Side-chain swaps in an antibody Fv against the protease Prp

The starting design is an antibody Fv that sits across a helix, a strand and the adjoining loop of Prp, the ribosomal processing cysteine protease of Bacillota. Every structure and binding outcome here is computed rather than measured.

Target sequence: MIKVSVSYRGSSILHLSITGHAMSAKRGQDLVCASVSSIATGALNALDRMVSKACDLTLVKGEDALIEIKVLENGNHDVQIILQTVLAQLETIENQYSKYIHIAKQEV

Starting design: VH: QVQLVQSGAEVKKPGASVKVSCKASGYTFTSSFINWVRQAPGQGLEWMGDIIVSSGYTQYDKKFQGRVTMTRDTSISTAYMELSRLRSDDTAVYYCARELEGKKIPEGADVWGQGTTVTVSS VL: DIQMTQSPSFLSASVGDRVTITCRASQGILRALAWYQQKPEKAPKRLIYAAKKLESGVPSRFSGSGSGTEFTLTISSLQPEDFATYYCQQYLLEPYTFGQGTKLEIK

Computed backbone of the complex, before any changes:
Amino acid sequence: MIKVSVSYRGSSILHLSITGHAMSAKRGQDLVCASVSSIATGALNALDRMVSKACDLTLVKGEDALIEIKVLENGNHDVQIILQTVLAQLETIENQYSKYIHIAKQEV
Amino acid sequence: QVQLVQSGAEVKKPGASVKVSCKASGYTFTSSFINWVRQAPGQGLEWMGDIIVSSGYTQYDKKFQGRVTMTRDTSISTAYMELSRLRSDDTAVYYCARELEGKKIPEGADVWGQGTTVTVSS
Amino acid sequence: DIQMTQSPSFLSASVGDRVTITCRASQGILRALAWYQQKPEKAPKRLIYAAKKLESGVPSRFSGSGSGTEFTLTISSLQPEDFATYYCQQYLLEPYTFGQGTKLEIK
């Protein structure tokens, strides 16, 4: 199960993380894992290219793989556009593949 | 001192298999990935795959999927790469290379073995 | 797969020259790039990791720069021991591909 965690303050995303079996070879998960990995890597590239100092980016590979985006510049509009787009893409996958991905949201 | 020491040169016929060993010392073996990289004569470097030493989980380049098996024995701090159904274009020097695990951002392979020459000829 | 293209493939230079080798990724790889030096019949040696971080024990005449898709290795004043083949490698996404190499020879 791929697990996405999103922390909000108001309408602003402050933290987004992706963990779980994204690297698992189980049938059905291969498609979802590839889709999530593409979205996540694209998000990291977009943030690095366009707003390079606005977020703290973490990418831990291996069995305990972690992608983590921590917002440093609160109120940065471009950061929020990128993160809201990423979340919309992940929600689209969750709506079709809820057995393999779950998005948890919390107000902070 | 961190060191990776590989097994000796091998001569094989087409269709055979080869198993190369890579003995690690001077660091915590289970805190690493072992990458396997080969280099054909006069050619560049080619990544074959890696293994997470702690779990034994592997990832292979699709070019080798079905012919390569990477394993490890944590009791003797040794990684292995086995390539089956050998053909002449598998003639290469095979390297193991350590990558430290647990980094916030990946750093890649830092310490390399000396290489193992595998020659496949009829 | 991410393609890594080095340029030039071959470079002839004199001791004391400033040498620049470039590496281009077919897609963004953040700063997940290493530079390796390989001398004949030897294993590769890492010079630079994370695009610009100098490996311990590597002379300060070596430097790396870039992020995303364009990366550069620079040798500010070439020394006799620097004649070797240089490879870049991306390690963001499997397979962790190498550039084709740049052979640096004495003029």
């Amino acid at each position: 199960m791929i697990k996405v965690s999103v922390s909000y303050r108001g309408s602003s995303i402050l933290h987004l993380s992706i963990t779980g079996h994204a690297m698992s070879a189980k049938r059905g998960q291969d498609l979802v894992c590839a889709s999530v990995s593409s979205i996540a890597t694209g998000a990291l590239n977009a943030l690095d290219r366009m707003v390079s100092k606005a977020c703290d980016l973490t990418l831990v590979k291996g069995e305990d793989a972690l992608i983590e985006i921590k917002v440093l510049e609160n109120g940065n509009h471009d950061v929020q556009i990128i993160l809201q787009t990423v979340l919309a893409q992940l929600e689209t996958i969750e709506n079709q593949y809820s057995k393999y991905i779950h998005i948890a949201k919390q107000e902070v | 001192q961190v060191q990776l020491v590989q097994s000796g040169a091998e001569v094989k016929k087409p269709g055979a298999s080869v198993k190369v060993s890579c003995k690690a010392s001077g660091y915590t073996f289970t805190s690493s990935f072992i990458n396997w990289v080969r280099q054909a004569p006069g050619q560049g470097l080619e990544w074959m795959g890696d293994i997470i030493v702690s779990s034994g989980y592997t990832q292979y380049d699709k070019k080798f999927q079905g012919r390569v098996t990477m394993t490890r024995d944590t009791s003797i701090s040794t990684a292995y790469m086995e390539l089956s159904r050998l053909r002449s274009d598998d003639t290469a020097v095979y390297y193991c290379a350590r990558e430290l695990e647990g980094k916030k951002i990946p750093e890649g392979a830092d310490v390399w073995g000396q290489g193992t020459t595998v020659t496949v000829s009829s | 797969d991410i393609q890594m293209t080095q340029s030039p493939s071959f470079l002839s230079a004199s001791v004391g020259d400033r040498v620049t080798i470039t590496c281009r990724a077919s897609q963004g790889i953040l700063r997940a790039l290493a530079w390796y030096q390989q001398k004949p019949e030897k294993a590769p040696k890492r010079l630079i990791y994370a695009a610009k971080k100098l490996e311990s024990g590597v002379p300060s005449r070596f430097s790396g720069s870039g992020s995303g898709t364009e990366f550069t290795l620079t040798i500010s004043s070439l020394q006799p021991e620097d004649f070797a083949t240089y490879y870049c490698q991306q390690y963001l996404l499997e397979p962790y591909t190498f550039g084709q190499g740049t052979k640096l020879e004495i003029k």

Numbering runs sequentially along each chain. Binder residues are marked VH or VL, and unmarked ones belong to Prp. VL Gly28, VL Leu30 and VL Arg31 cover the helix around Leu44, Asn45 and Asp48. The third VH binding loop follows the strand, with VH Lys104 pairing its backbone with that of Leu59. VH Phe33, VH Glu99 and VL Tyr96 surround Lys61, while VH Ile52 and VH Ser55 meet Glu63. This is the first baseline, and swaps carry forward only when they improve on the baseline.

The design with VH Pro106 to Ile and VL Gly28 to Tyr is predicted to bind about as avidly as the baseline. Isoleucine has the backbone NH that proline lacks, and it adds a backbone hydrogen bond with Leu59. The tyrosine lies against Asn45, Asp48 and Arg49, but VL Leu30 loses its hydrogen bond to Asn45. Extra contacts need not add up to a better interface.

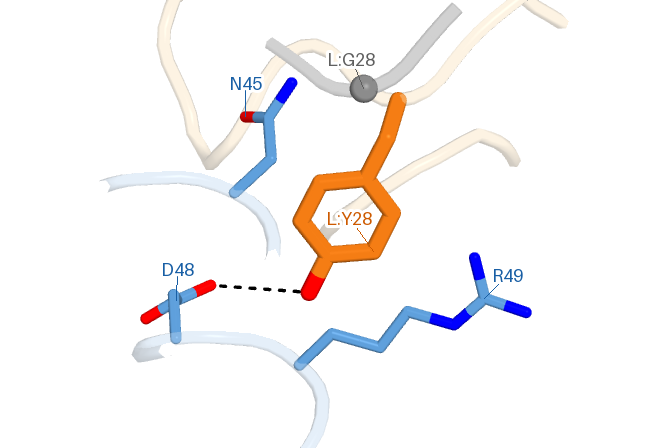
VL Gly28 to Tyr, with the old residue gray, the new one orange, and target Asn45, Asp48 and Arg49 blue. In every panel, a dashed line is a polar contact in that particular model; the text follows the consensus of the predictions, so the two can differ.

With VL Leu30 to Lys and VL Tyr96 to Thr in place, predicted binding falls far below the baseline. The leucine rests on the helix, and the tyrosine both braces Lys61 and hydrogen bonds to it. The variant cannot be placed reliably, so its contacts are unknown. A charge beside Leu44 or the missing ring at Lys61 could be responsible.

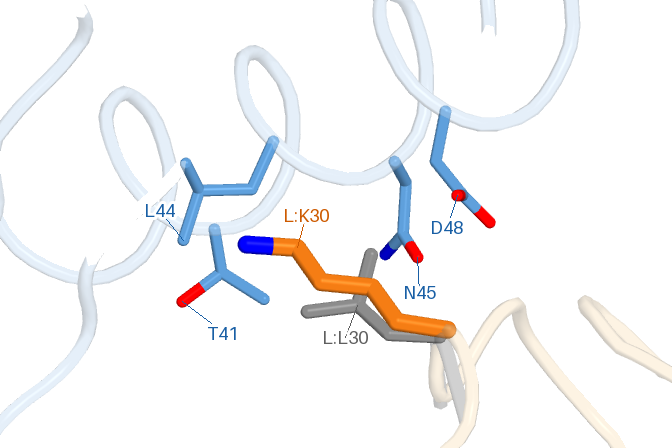
VL Leu30 to Lys, laid onto the earlier pose beside Thr41, Leu44, Asn45 and Asp48.

Following VH Glu99 to Gln and VL Arg31 to Lys, the Fv is expected to bind about as tightly as before. Their salt bridges to Lys61 and Asp48 disappear. Meanwhile VH Glu101 reaches Gly62 and the Glu63 backbone, and VL Ser67 hydrogen bonds to Asp48, which may compensate.

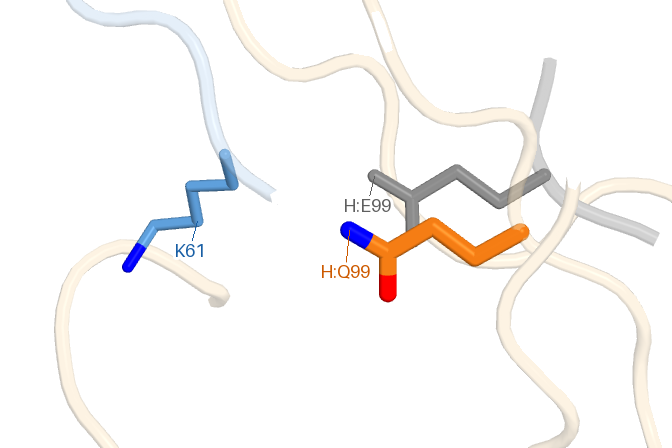
VH Glu99 to Gln beside Lys61.

For VL Leu30 to Ile, the model gives essentially unaltered binding. Isoleucine keeps the contacts with Leu44, Asn45 and Asp48, so this patch seems to accept either branching pattern in a hydrophobic side chain of this size.

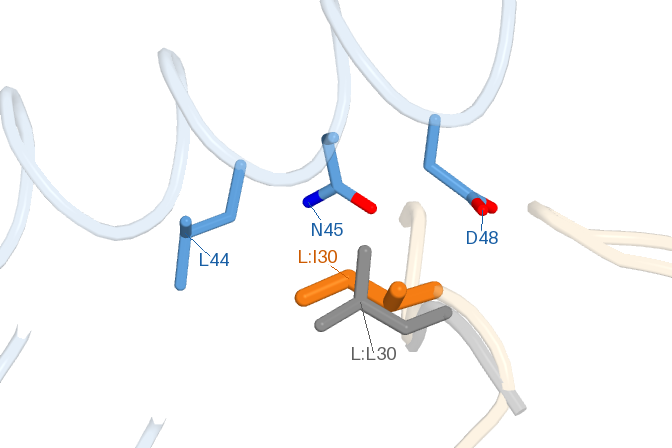
VL Leu30 to Ile with Leu44, Asn45 and Asp48.

VH Phe33 to Ala is predicted to underperform the baseline. The ring lies against Lys61 and Gly62, whereas alanine makes no lasting contact. A methyl group is probably too short to reach the loop.

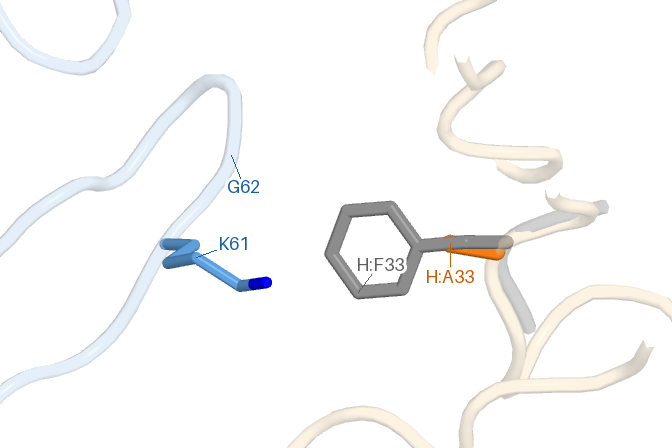
VH Phe33 to Ala near Lys61 and Gly62.

The design with VH Ile52 to Arg should, by prediction, bind far more avidly than the baseline. Isoleucine only leans on Gly62 and Glu63, while arginine forms a salt bridge with Glu63, likely a better match for an acidic loop. VH Tyr57 also settles onto Gly62 and Glu63, and VL Glu94 pairs with Lys61, although VH Phe33 leaves Gly62 and VL Leu30 loses its hydrogen bond to Asn45. This becomes the baseline.

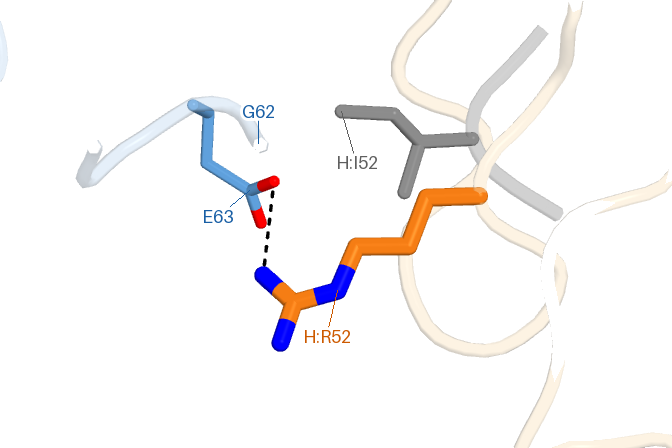
VH Ile52 to Arg beside Gly62 and Glu63.

With VH Lys103 to Pro in place, the modelled binder underperforms the baseline. Lysine only grazes Leu59 and Val60, and proline only grazes Thr58, so direct contacts explain little. Proline may constrain the loop and shift its neighbours, since VL Leu92 comes off Leu59 and VL Glu94 loses its salt bridge to Lys61.

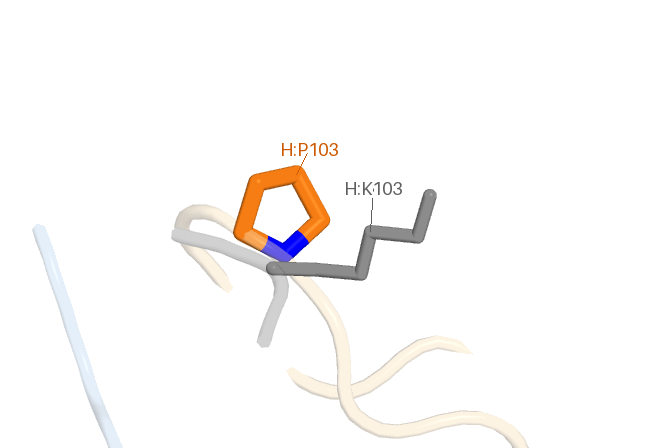
VH Lys103 to Pro, with no target residue near enough to draw.

Following VH Phe33 to Tyr, VH Arg52 to Asn and VH Ile105 to Val, the Fv is predicted to bind far less tightly. Tyrosine adds a hydrogen bond to the Lys61 backbone, but Glu63 loses both its salt bridge and its bond to VH Ser55, and valine largely withdraws from the strand. Losing the arginine is a plausible cause, though this design does not isolate it.

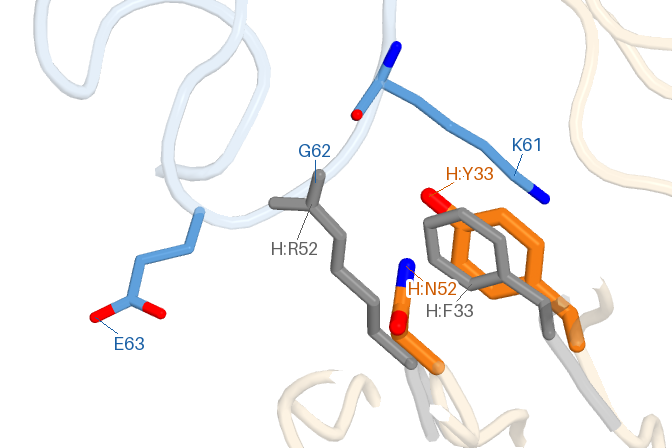
VH Phe33 to Tyr and VH Arg52 to Asn with Lys61, Gly62 and Glu63.

For VH Tyr57 to Arg, the model gives severely impaired binding. Tyrosine covers Gly62 and Glu63, while arginine touches only Glu63 and forms no salt bridge. A flat ring probably suits the backbone around a glycine, and another positive charge near VH Arg52 may be unwelcome.

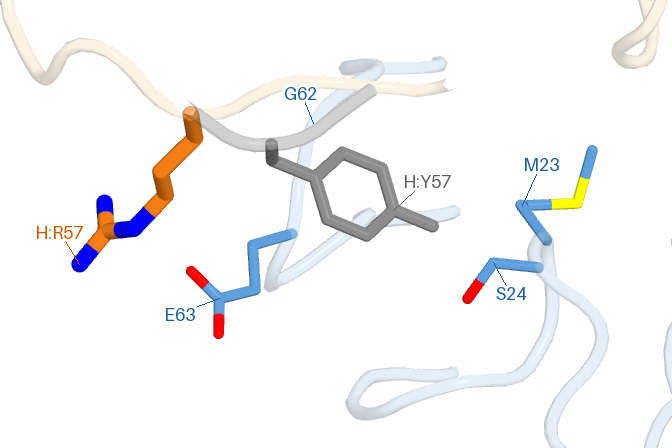
VH Tyr57 to Arg with Met23, Ser24, Gly62 and Glu63.

VH Gly102 to Ser with VL Leu92 to Phe is predicted to outperform the baseline. Where leucine contacts Leu59, phenylalanine spans Thr41, Leu44 and Leu59, bridging a largely nonpolar patch between helix and strand. The serine merely brushes Val60. The ring offers a reasonable explanation, but the swaps are not separated, and both enter the baseline.

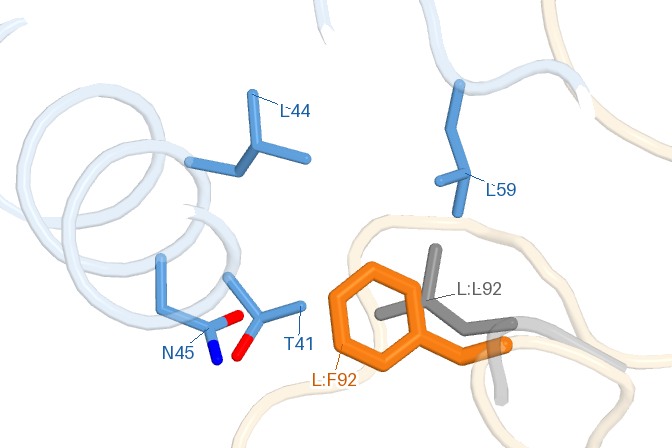
VL Leu92 to Phe among Thr41, Leu44, Asn45 and Leu59.

The design with VL Gly28 to Asp is expected to bind far less avidly than the baseline. Glycine makes a backbone hydrogen bond to Asn45. With aspartate, the Fv adopts a different pose in which the new side chain pairs with Lys3. An acid near Asp48 may disfavor the original arrangement.

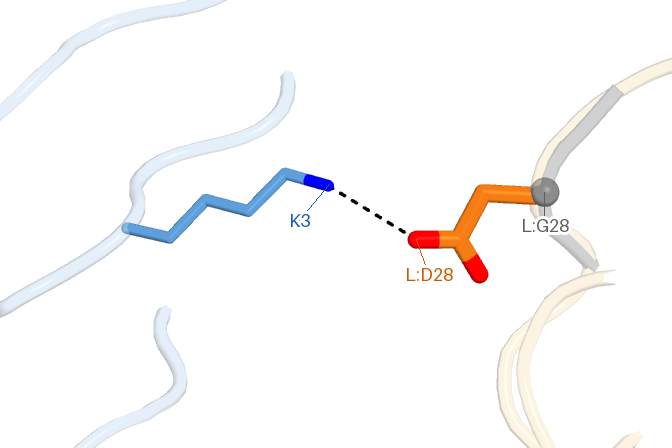
VL Gly28 to Asp near Lys3, with the old binder laid onto the new pose.

With VH Ser102 to Thr and VH Ile105 to Val in place, predicted binding roughly matches the baseline. Threonine skims Val60 just as serine does. Valine loosens the packing on Thr58 and Leu59, and VL Phe92 slips off Leu44, suggesting that this region tolerates some slack.

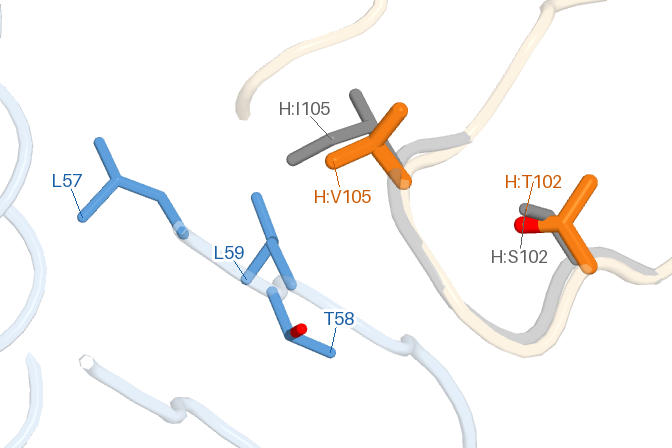
VH Ile105 to Val and VH Ser102 to Thr along Leu57, Thr58 and Leu59.

Following VH Arg52 to Asn and VH Tyr57 to Asn, the Fv is predicted to bind less tightly. VH Asn57 hydrogen bonds to Glu63, but the salt bridge and the aromatic cover are gone, and VL Tyr96 no longer presses on Lys61. Short neutral amides seem a poor substitute for this pair.

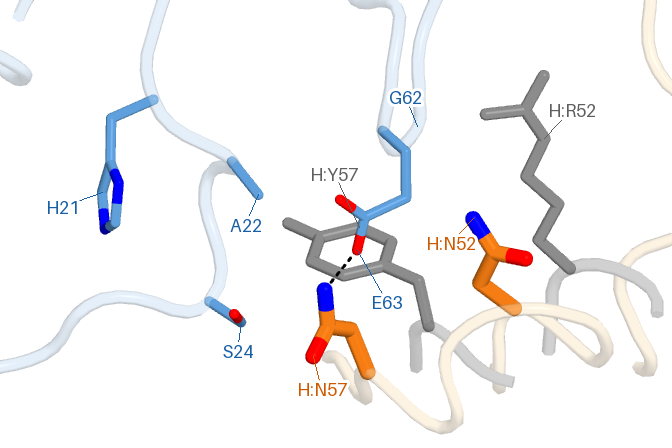
VH Arg52 to Asn and VH Tyr57 to Asn with His21, Ala22, Ser24, Gly62 and Glu63.

For VH Ser54 to Asp, VH Ile105 to Phe and VH Glu107 to Thr, the model gives improved binding. Phenylalanine rests on Leu59, where isoleucine touches Thr58 as well, and the other swapped positions make no stable target contact before or after. VH Arg52 now lies against Glu63 and bridges to Asp64 too. The benefit may be indirect and cannot be assigned to one swap. All three join the baseline.

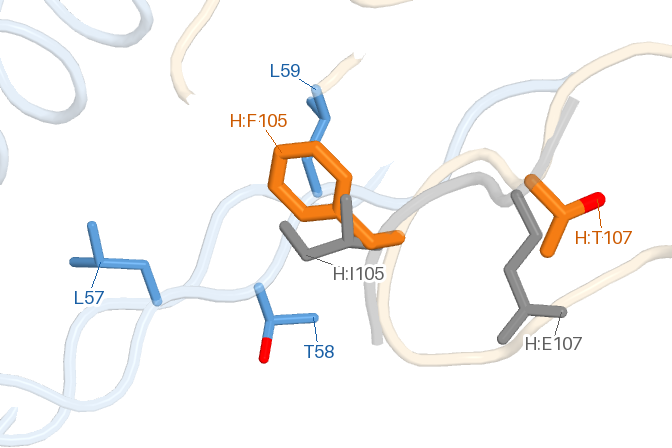
VH Ile105 to Phe and VH Glu107 to Thr with Leu57, Thr58 and Leu59.

VH Pro106 to Tyr with VL Leu30 to Phe is predicted to underperform the baseline by a wide margin. Tyrosine stays on Leu59, and phenylalanine extends from the helix to Leu57 and Leu59. Across the interface, however, VH Arg52 loses Asp64, VH Ser55 loses Glu63 and VH Tyr57 loses Gly62. The added bulk may lever the Fv away from that loop.

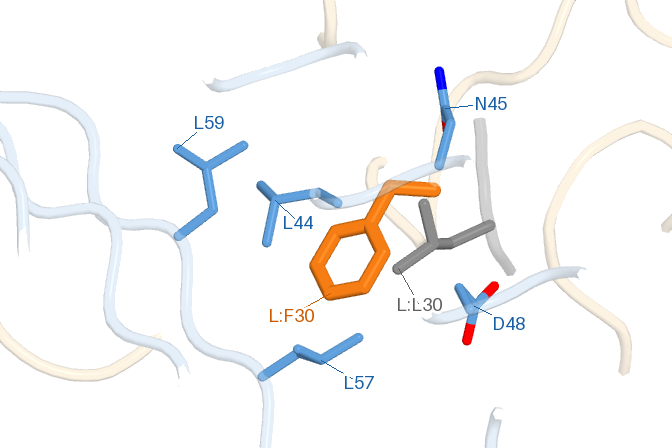
VL Leu30 to Phe with Leu44, Asn45, Asp48, Leu57 and Leu59.

The design with VH Phe33 to Tyr and VL Leu30 to Ile is expected to bind about as avidly as the baseline. The ring stays on Lys61, and isoleucine holds Leu44 and Asp48 while letting go of Asn45. VL Phe92 also leaves Leu44, but these conservative swaps apparently preserve enough of the fit.

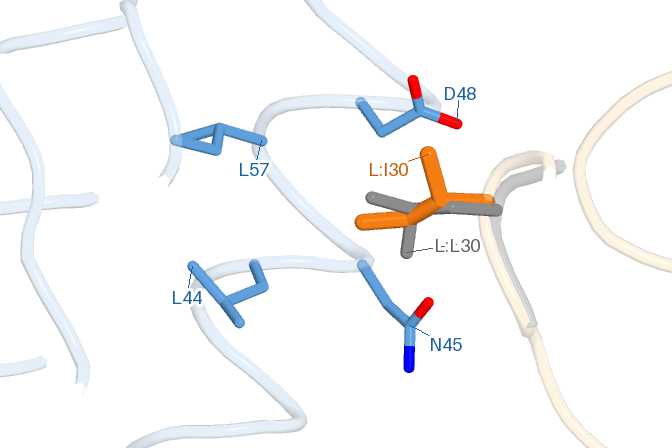
VL Leu30 to Ile beside Leu44, Asn45, Asp48 and Leu57.

The best design overall carries VH Ile52 to Arg, VH Ser54 to Asp, VH Gly102 to Ser, VH Ile105 to Phe, VH Glu107 to Thr and VL Leu92 to Phe. It is predicted to bind far better than the start, with a confidently modelled interface.

Best design: VH: QVQLVQSGAEVKKPGASVKVSCKASGYTFTSSFINWVRQAPGQGLEWMGDIRVDSGYTQYDKKFQGRVTMTRDTSISTAYMELSRLRSDDTAVYYCARELESKKFPTGADVWGQGTTVTVSS VL: DIQMTQSPSFLSASVGDRVTITCRASQGILRALAWYQQKPEKAPKRLIYAAKKLESGVPSRFSGSGSGTEFTLTISSLQPEDFATYYCQQYFLEPYTFGQGTKLEIK

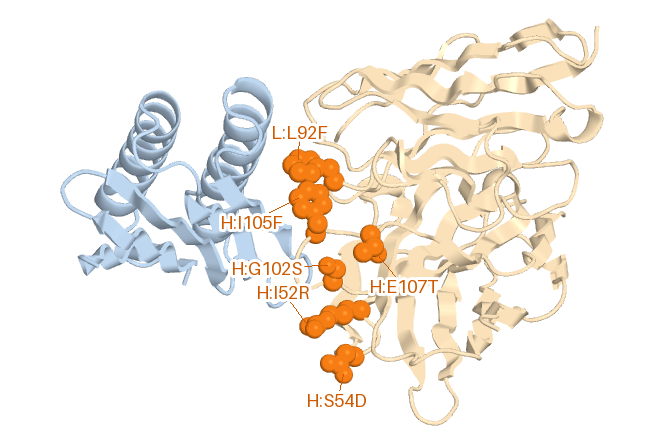
The whole complex, with Prp pale blue, the Fv pale orange, and side chains that differ from the start as orange spheres.

On the target's acidic loop, the predictions favor arginine at VH 52 to pair with Glu63 and Asp64, the clearest single gain, supported by VH Ser55 and the ring of VH Tyr57. Lys61 is best served by an aromatic residue at VH 33, with VL Tyr96 alongside. VH Asp50, VH Glu99 and VL Glu94 supply its acidic partners, though the VH Glu99 bridge looks dispensable in the starting design.

Along the helix and strand, they favor leucine or isoleucine at VL 30 and a design with phenylalanines at VL 92 and VH 105 around Leu59, although neither ring is tested alone. VH Lys104 holds the strand through its backbone and a salt bridge to Asp56.

The swaps to avoid are alanine at VH 33, arginine at VH 57, proline at VH 103 and aspartate at VL 28. Combinations that remove VH Arg52, or put lysine or phenylalanine at VL 30, also fare poorly. Above all, the predictions favor keeping the hold on Lys61 through Asp64 over adding contacts elsewhere.